The target is a BolA family transcriptional regulator from unclassified Candidatus Gracilibacteria, possibly a single domain of it. Its site combines a helical face with neighbouring strands and loops, where hydrophobic side chains lie among charged ones.

Target sequence: MNNLYIEVEKRLRNVFGENVNIDFHDEKGDGKHFYLYIVSDIFEGKSRVERSKVVYSLLDDLLKTDYIHALRLKLKTNSEIIN

Starting minibinder, 93 residues: NEEEEEEKIKELKEKAESLLDQLERHLIYGDLEGLKRIAKELYEVLKEINPELAERFKRKYDEIMKKKNSFKSYDDFIEAFFKLLDEVKEELQ

Computed backbone of the complex, before any changes:
């Protein structure tokens, strides 16, 4: 089991709630390029920059120590994912 | 053949998307040297996908960098860049 996934999921659920829709995974299988999808109404009224800053602040040490080398973010509200 | 060309373009677009994500990180962290390095790499990849898009990206990138000190705040500078990056992402779809 990879401690990175447990730690990231824990941090995100502490902020966004235990039932939040989250998908965090190694997009290319190389342990470097990660995809993070979050659907949360906390993002309402926030620009993409503001949403990105929230996530980057939560994962700051992991990004700066290169445990996460590249991170593709898809940060939406429930109303934005219609269906 | 057409299948090989479609796969090559798909791989180039995926590389461009990764570089766009890296640019966003460098912008958020204020790493202008990293920003410049990745932007150059993105330009080269975009040239292989769509040369007109590559030139528009370069022109707008240069314009934003030229007026960096004219923005009210660093966050406004980031917002201008994110709009450019979003335009590029839309064109790649």
């Amino acid at each position: 089991m990879n401690n990175l996934y447990i730690e990231v999921e824990k941090r995100l659920r502490n902020v966004f709630g235990e039932n939040v829709n989250i998908d965090f995974h190694d997009e290319k299988g190389d342990g470097k390029h990660f995809y993070l999808y979050i659907v949360s109404d906390i993002f309402e009224g926030k620009s993409r920059v503001e949403r990105s800053k929230v996530v980057y602040s939560l994962l700051d040490d992991l990004l700066k120590t290169d445990y996460i080398h590249a991170l593709r973010l898809k940060l939406k509200t429930n109303s934005e994912i219609i269906n | 053949n057409e299948e090989e060309e479609e796969e090559k373009i798909k791989e180039l677009k995926e590389k461009a998307e990764s570089l766009l994500d890296q640019l966003e990180r460098h912008l958020i962290y204020g790493d202008l040297e990293g920003l410049k390095r990745i932007a150059k790499e993105l330009y080269e990849v975009l040239k292989e996908i769509n040369p007109e898009l590559a030139e528009r990206f370069k022109r707008k990138y240069d314009e934003i960098m030229k007026k960096k000190n004219s923005f009210k705040s660093y966050d406004d500078f980031i917002e201008a860049f994110f709009k450019l990056l979003d335009e590029v992402k839309e064109e790649l779809q």

On binder helix 1, Glu17 and Asp21 form salt bridges with target Arg72, and Glu24 with target Arg48, while Arg25, Ile28 and Tyr29 cover the target surface around Tyr56 and Leu63. Binder helix 4 lies against target Ser47, Arg48, Val49 and Lys53.

All structures and outcomes here are computed predictions, not measurements. Each step modifies the reference, meaning the best design so far.

## Step 1: positions 21 and 25

The substitutions are p.Asp21Glu and p.Arg25Gln. Binder Asp21 pairs with target Arg72. Arg25 rests on target Tyr56 and Leu63 and hydrogen-bonds to the backbone of Leu63, Ile68 and His69.

All told, the variant is predicted to bind about as well, and the reference stays. Glu21 touches target Leu71 and Arg72, but both salt bridges to Arg72 disappear, and Gln25 keeps only Tyr56. The contacts do not explain why these losses cost so little.

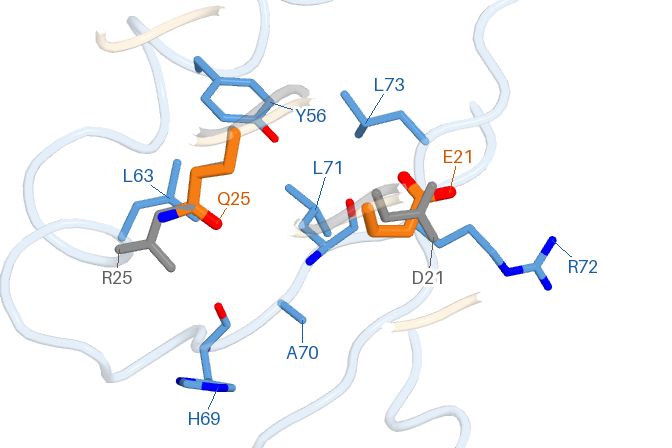
Binder p.Asp21Glu and p.Arg25Gln, old side chains gray and new ones orange, with target residues including Tyr56, Leu63 and Arg72 in blue. In every panel, a dashed line is a polar contact in that particular model; the text goes by what most predictions agree on, which may be fewer bonds.

## Step 2: positions 25 and 29

Here p.Arg25Tyr accompanies p.Tyr29Ala. Binder Arg25 meets target Tyr56, Leu63 and nearby backbone. One turn along, Tyr29 hydrogen-bonds to target Asp60 and leans on Leu63 and Lys64.

With both made, predicted binding is far better, and this becomes the reference. Tyr25 gives up the backbone bonds but keeps the packing and takes over the bond to Asp60, which Ala29 only grazes. Binder Gln22 gains contact with target Ala70. A tyrosine may fit this patch better from position 25, though neither substitution is tested alone.

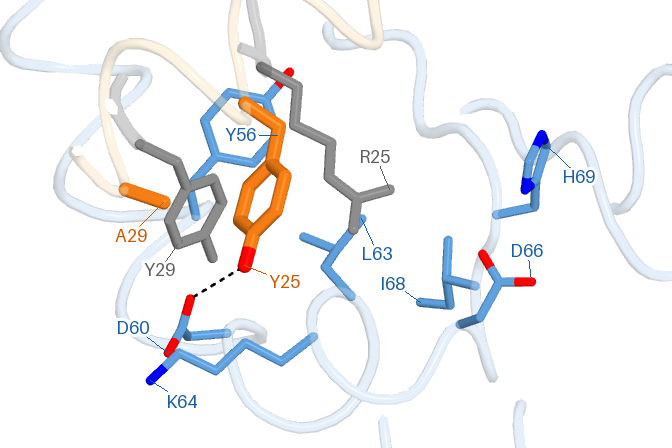
Binder p.Arg25Tyr and p.Tyr29Ala with target Tyr56, Asp60, Leu63 and Lys64.

## Step 3: positions 14 and 86

This step combines p.Glu14Arg on helix 1 with p.Asp86Asn on helix 4. Glu14 brushes target Lys28, and Asp86 forms a salt bridge with target Arg48.

Per the model, binding moves downward, so neither is kept. Arg14 remains marginal, Asn86 holds Arg48 by a hydrogen bond, and binder Asp21 loses its bridge to target Arg72. Weaker charge pairing at Arg48 is one plausible cause.

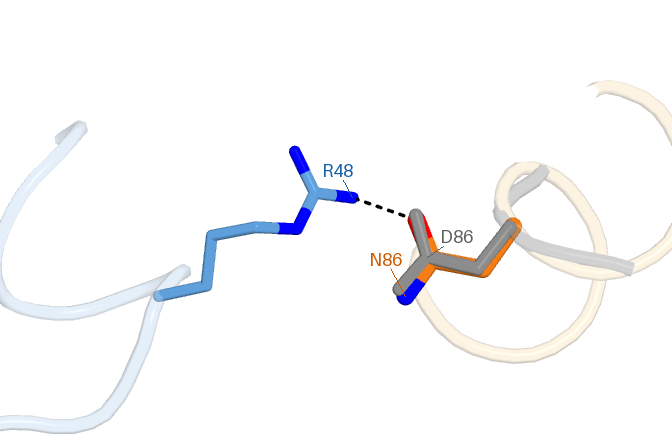
Binder p.Asp86Asn with target Arg48.

## Step 4: positions 21 and 28

The pair is p.Asp21Tyr and p.Ile28Asp. Binder Asp21 touches target Leu71 and pairs with Arg72, while Ile28 sits against target Ser52, Lys53 and Tyr56.

The substitutions make predicted binding far weaker and are dropped. No reliable bound arrangement emerges, so the new contacts are unknown. Shielding a carboxylate from water where isoleucine used to pack could be costly, as could the added bulk at position 21.

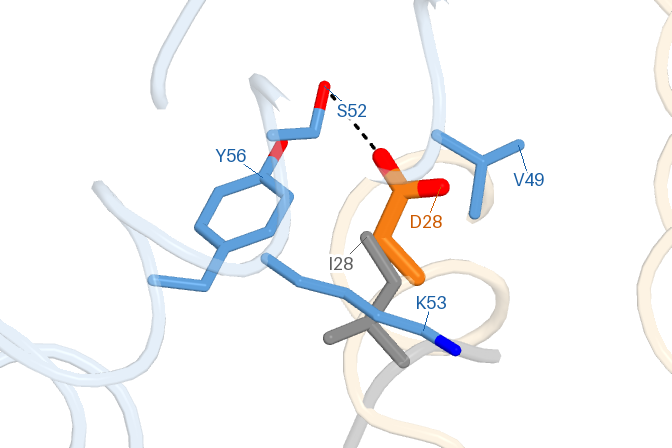
Binder p.Ile28Asp with target Val49, Ser52, Lys53 and Tyr56.

## Step 5: positions 14 and 24

Helix 1 receives p.Glu14Ile and p.Glu24Gln. Glu14 just reaches target Lys28, and Glu24 bridges to target Arg48.

Overall, the variant is expected to bind more weakly, and the reference stands. Ile14 now packs against Lys28, while Gln24 trades the salt bridge for contact with target Tyr56. As in step 3, removing an acidic partner of Arg48 may be responsible.

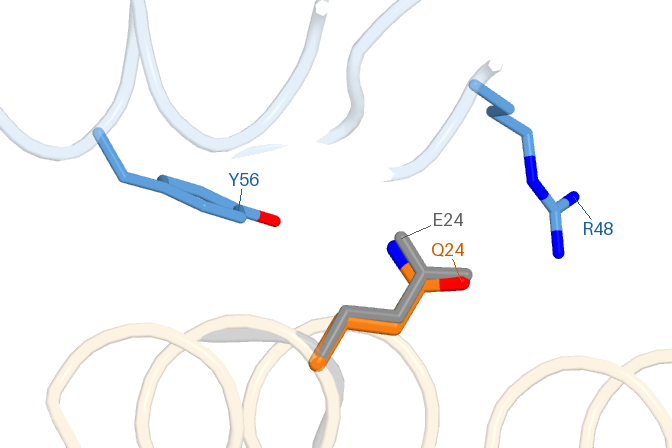
Binder p.Glu24Gln with target Arg48 and Tyr56.

## Step 6: positions 25 and 79

The substitutions are p.Tyr25Ser and p.Glu79Asp. Binder Tyr25 engages target Tyr56, Asp60 and Leu63. On helix 4, Glu79 hydrogen-bonds to target Ser47 and touches Val49.

If both are made, binding is predicted to be far poorer, and they are set aside. The model cannot place this binder with confidence. Serine presumably leaves the ring's space empty, and the shorter aspartate may fall short of Ser47.

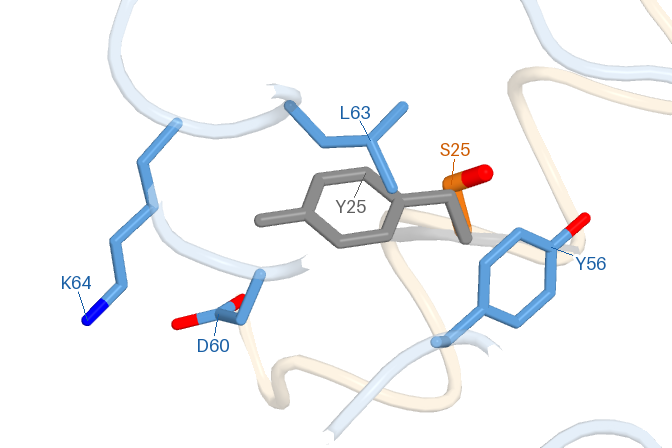
Binder p.Tyr25Ser, overlaid on the reference pose, with target Tyr56, Asp60, Leu63 and Lys64.

## Step 7: positions 18 and 82

Here p.Ser18Tyr joins p.Phe82Trp. Binder Ser18 hydrogen-bonds to target His33, and Phe82 on helix 4 lies across target Arg48, Val49 and Ser52.

Modelled binding moves sharply downward, leaving the reference in place. The docking is too uncertain to read contacts from. Both side chains grow, so crowding at either position is possible.

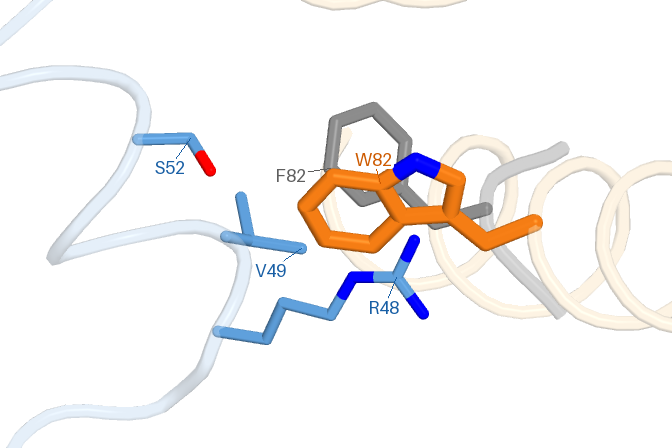
Binder p.Phe82Trp with target Arg48, Val49 and Ser52.

## Step 8: positions 79 and 82

Helix 4 receives p.Glu79Ile and p.Phe82Arg. Both original residues touch target Val49, with Glu79 also bonding to Ser47 and Phe82 reaching Arg48 and Ser52.

The pair makes computed binding much weaker and is discarded. There is no dependable pose to inspect. Isoleucine cannot supply the side-chain hydrogen bond, and arginine probably brings unwelcome positive charge near target Arg48.

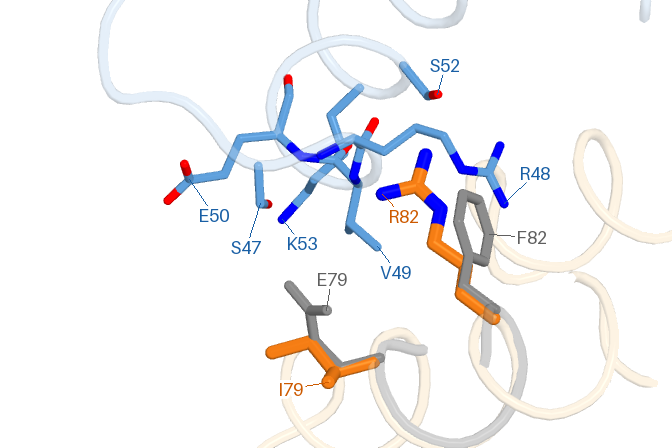
Binder p.Glu79Ile and p.Phe82Arg, overlaid on the reference pose, with target Ser47, Arg48, Val49 and Ser52.

## Step 9: positions 17 and 25

This step makes p.Glu17Trp and p.Tyr25Leu. Binder Glu17 pairs with target Arg72, and Tyr25 spans target Tyr56, Asp60 and Leu63.

All told, the variant is predicted to bind far more weakly and is not kept. Trp17 finds no lasting contact, and Leu25 retains only Leu63. Leucine seems unable to replace the ring and hydroxyl, though the missing salt bridge may also count.

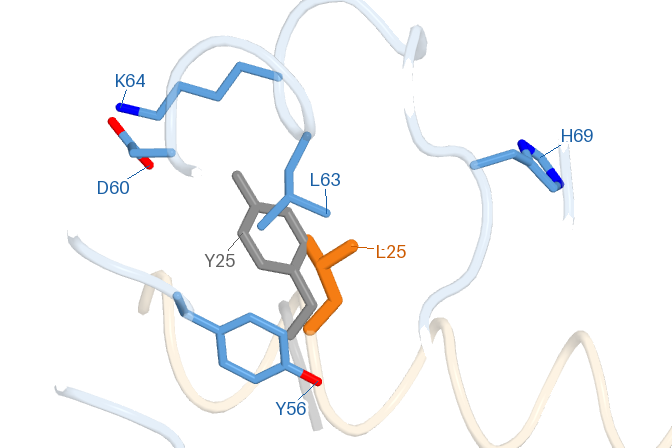
Binder p.Tyr25Leu with target Tyr56, Asp60 and Leu63.

## Step 10: positions 21 and 25

The pair is p.Asp21His and p.Tyr25Phe. Binder Asp21 contacts target Leu71 and bridges to Arg72. Tyr25 offers its ring to target Tyr56 and Leu63 and its hydroxyl to Asp60.

With these changes, binding is expected to be far poorer, so the reference holds. His21 touches Arg72 without a salt bridge and makes a backbone hydrogen bond with Tyr56. Phe25 keeps the ring contacts but loses Asp60. Binder Glu24 gains contact with Tyr56, while Glu79 loses its bond to target Ser47. The lost polar interactions apparently outweigh the gains.

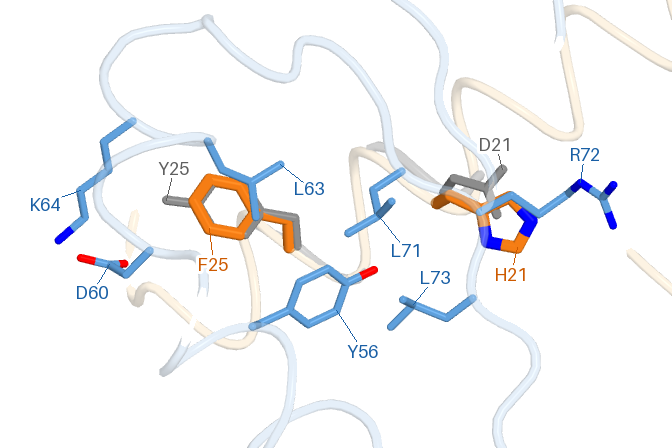
Binder p.Asp21His and p.Tyr25Phe with target Tyr56, Asp60, Leu63 and Arg72.

## Step 11: positions 25 and 86

Now p.Tyr25Phe comes with p.Asp86Tyr. Binder Tyr25 bonds to target Asp60 beside Tyr56 and Leu63, and Asp86 pairs with target Arg48.

Per the model, binding falls far below the reference, and neither is retained. Phe25 rests on target Tyr56, Leu63 and Lys64, and Tyr86 packs against Arg48 with a hydrogen bond replacing the salt bridge. Binder Glu24 and Glu79 shift as in step 10. Both phenylalanine variants suggest that the bond to Asp60 matters, but each also removes an aspartate.

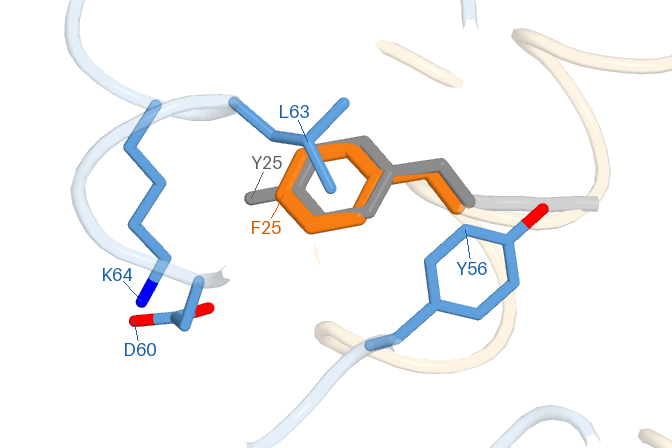
Binder p.Tyr25Phe with target Tyr56, Asp60, Leu63 and Lys64.

## Step 12: positions 24 and 82

The substitutions are p.Glu24Ala and p.Phe82Ser. Binder Glu24 bridges to target Arg48, which Phe82 covers along with Val49 and Ser52.

Together they make predicted binding far weaker and are dropped. The binder's placement is unresolved. Arg48 presumably loses a charge partner and a packing surface at once.

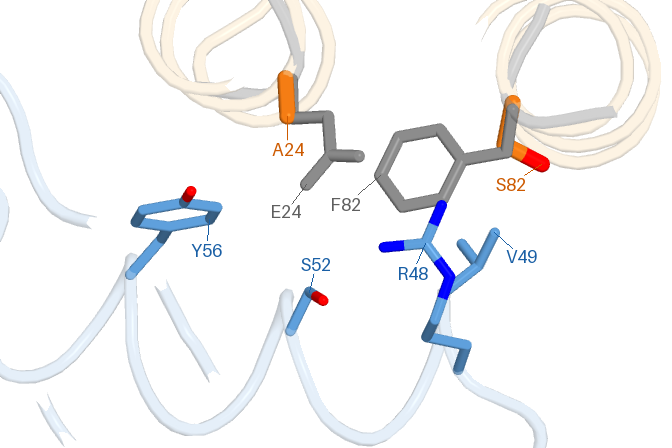
Binder p.Glu24Ala and p.Phe82Ser, overlaid on the reference pose, with target Arg48, Val49, Ser52 and Tyr56.

## Step 13: positions 18 and 22

Helix 1 receives p.Ser18Gln and p.Gln22Asn. Ser18 hydrogen-bonds to target His33, and Gln22 rests on target Ala70.

Overall, the variant binds far more weakly in the model, and the reference stays. Gln18 touches His33 without the bond, Asn22 only skims target His69 and Ala70, and binder Asp21 loses target Leu71. Lengthening one side chain while shortening the other may loosen the fit along the target's strands.

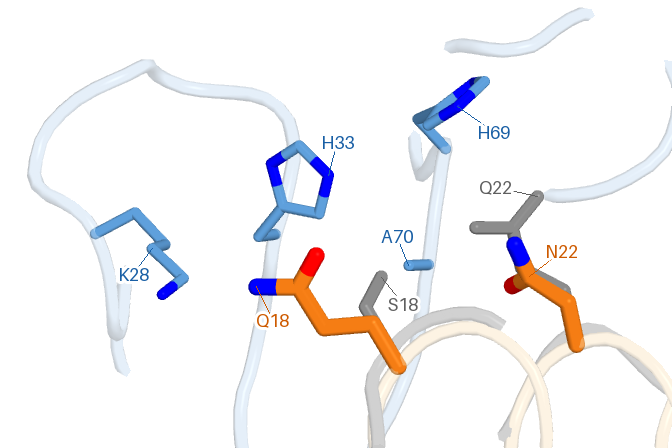
Binder p.Ser18Gln and p.Gln22Asn with target Lys28, His33, His69 and Ala70.

## Step 14: positions 78 and 93

Here p.Ile78Val accompanies p.Gln93Asp. Ile78 on helix 4 touches target Val49, while Gln93, at the binder's end, has no consistent contact.

If both are made, predicted binding is comparable, and the reference is unchanged. Val78 still meets Val49, and Asp93 stays uninvolved. The smaller branched side chain appears sufficient.

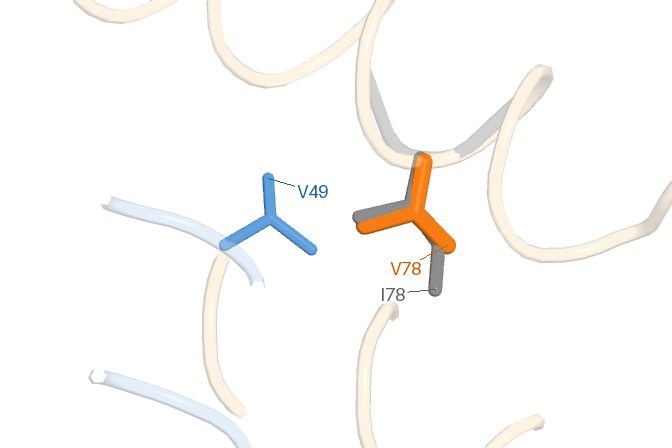
Binder p.Ile78Val with target Val49.

## Step 15: positions 24 and 25

This step combines p.Glu24Asn and p.Tyr25Leu. Binder Glu24 pairs with target Arg48, and Tyr25 contacts target Tyr56, Asp60 and Leu63.

Computed binding moves steeply downward, and the pair is set aside. No trustworthy complex is available. Losing both the charge and the tyrosine is a likely reason, consistent with steps 5 and 9.

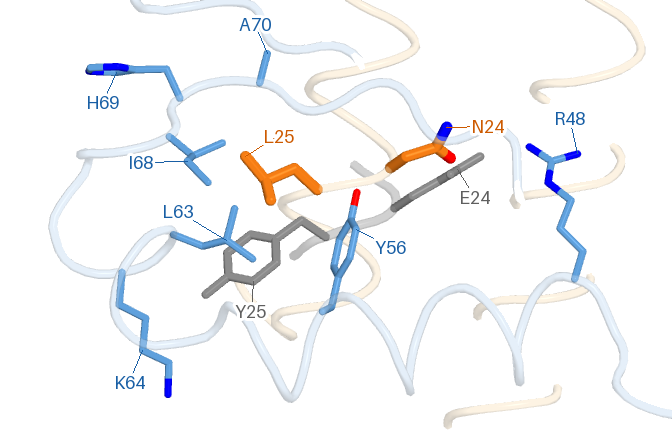
Binder p.Glu24Asn and p.Tyr25Leu with target Arg48, Tyr56 and Leu63.

## Step 16: positions 18 and 22

The pair is p.Ser18Thr and p.Gln22Arg. Binder Ser18 bonds to target His33, and Gln22 touches target Ala70.

The substitutions make predicted binding stronger, and the variant becomes the reference. Thr18 packs against His33 and hydrogen-bonds to target Lys28, while Arg22 lies along target His69 and Ala70. Binder Glu24 adds contact with target Tyr56. In contrast to step 13, a compact hydroxyl residue paired with a long side chain seems to suit this edge, though their shares cannot be separated.

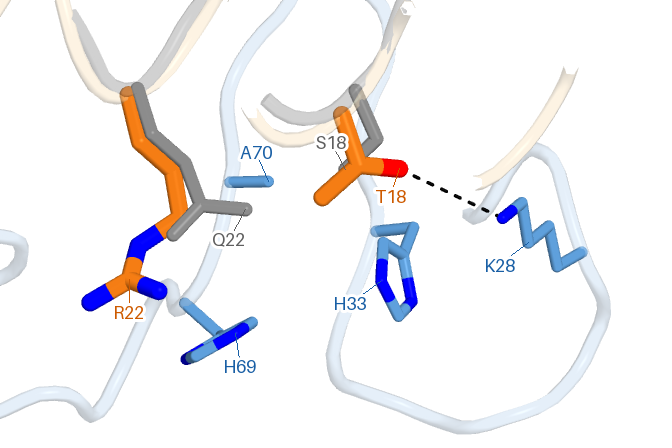
Binder p.Ser18Thr and p.Gln22Arg with target Lys28, His33, His69 and Ala70.

## The resulting design

The best design carries p.Ser18Thr, p.Gln22Arg, p.Arg25Tyr and p.Tyr29Ala. It is predicted to bind far better than the start, with a confidently modelled interface.

Final sequence: NEEEEEEKIKELKEKAETLLDRLEYHLIAGDLEGLKRIAKELYEVLKEINPELAERFKRKYDEIMKKKNSFKSYDDFIEAFFKLLDEVKEELQ

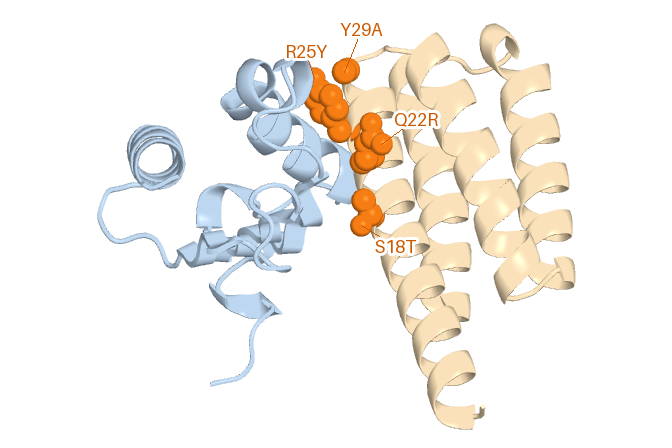
The final complex, with the target pale blue, the binder pale orange and side chains that differ from the start as orange spheres.

## What this target wants

Because substitutions always come in pairs here, preferences at single positions are inferences. The predictions most consistently favor tyrosine at binder position 25, introduced alongside alanine at 29, with its ring on target Tyr56 and Leu63 and its hydroxyl at Asp60. Every variant replacing it with serine, leucine or phenylalanine fares far worse.

They also favor acidic residues at binder positions 24 and 86, facing target Arg48. Binder Glu17 and Asp21 pair with target Arg72, although step 1 loses those bridges at no evident cost. The bridge from binder Asp75 to target Lys53 is untested.

Hydrophobic packing comes from binder Ile28, Phe82 and either isoleucine or valine at 78, while Glu79 reaches target Ser47. Near the target's strands and loops, the model prefers threonine at binder position 18 together with arginine at 22. The predictions argue against large residues at 18, charge at 28 or 82, resizing Phe82, and neutralizing the partners of target Arg48.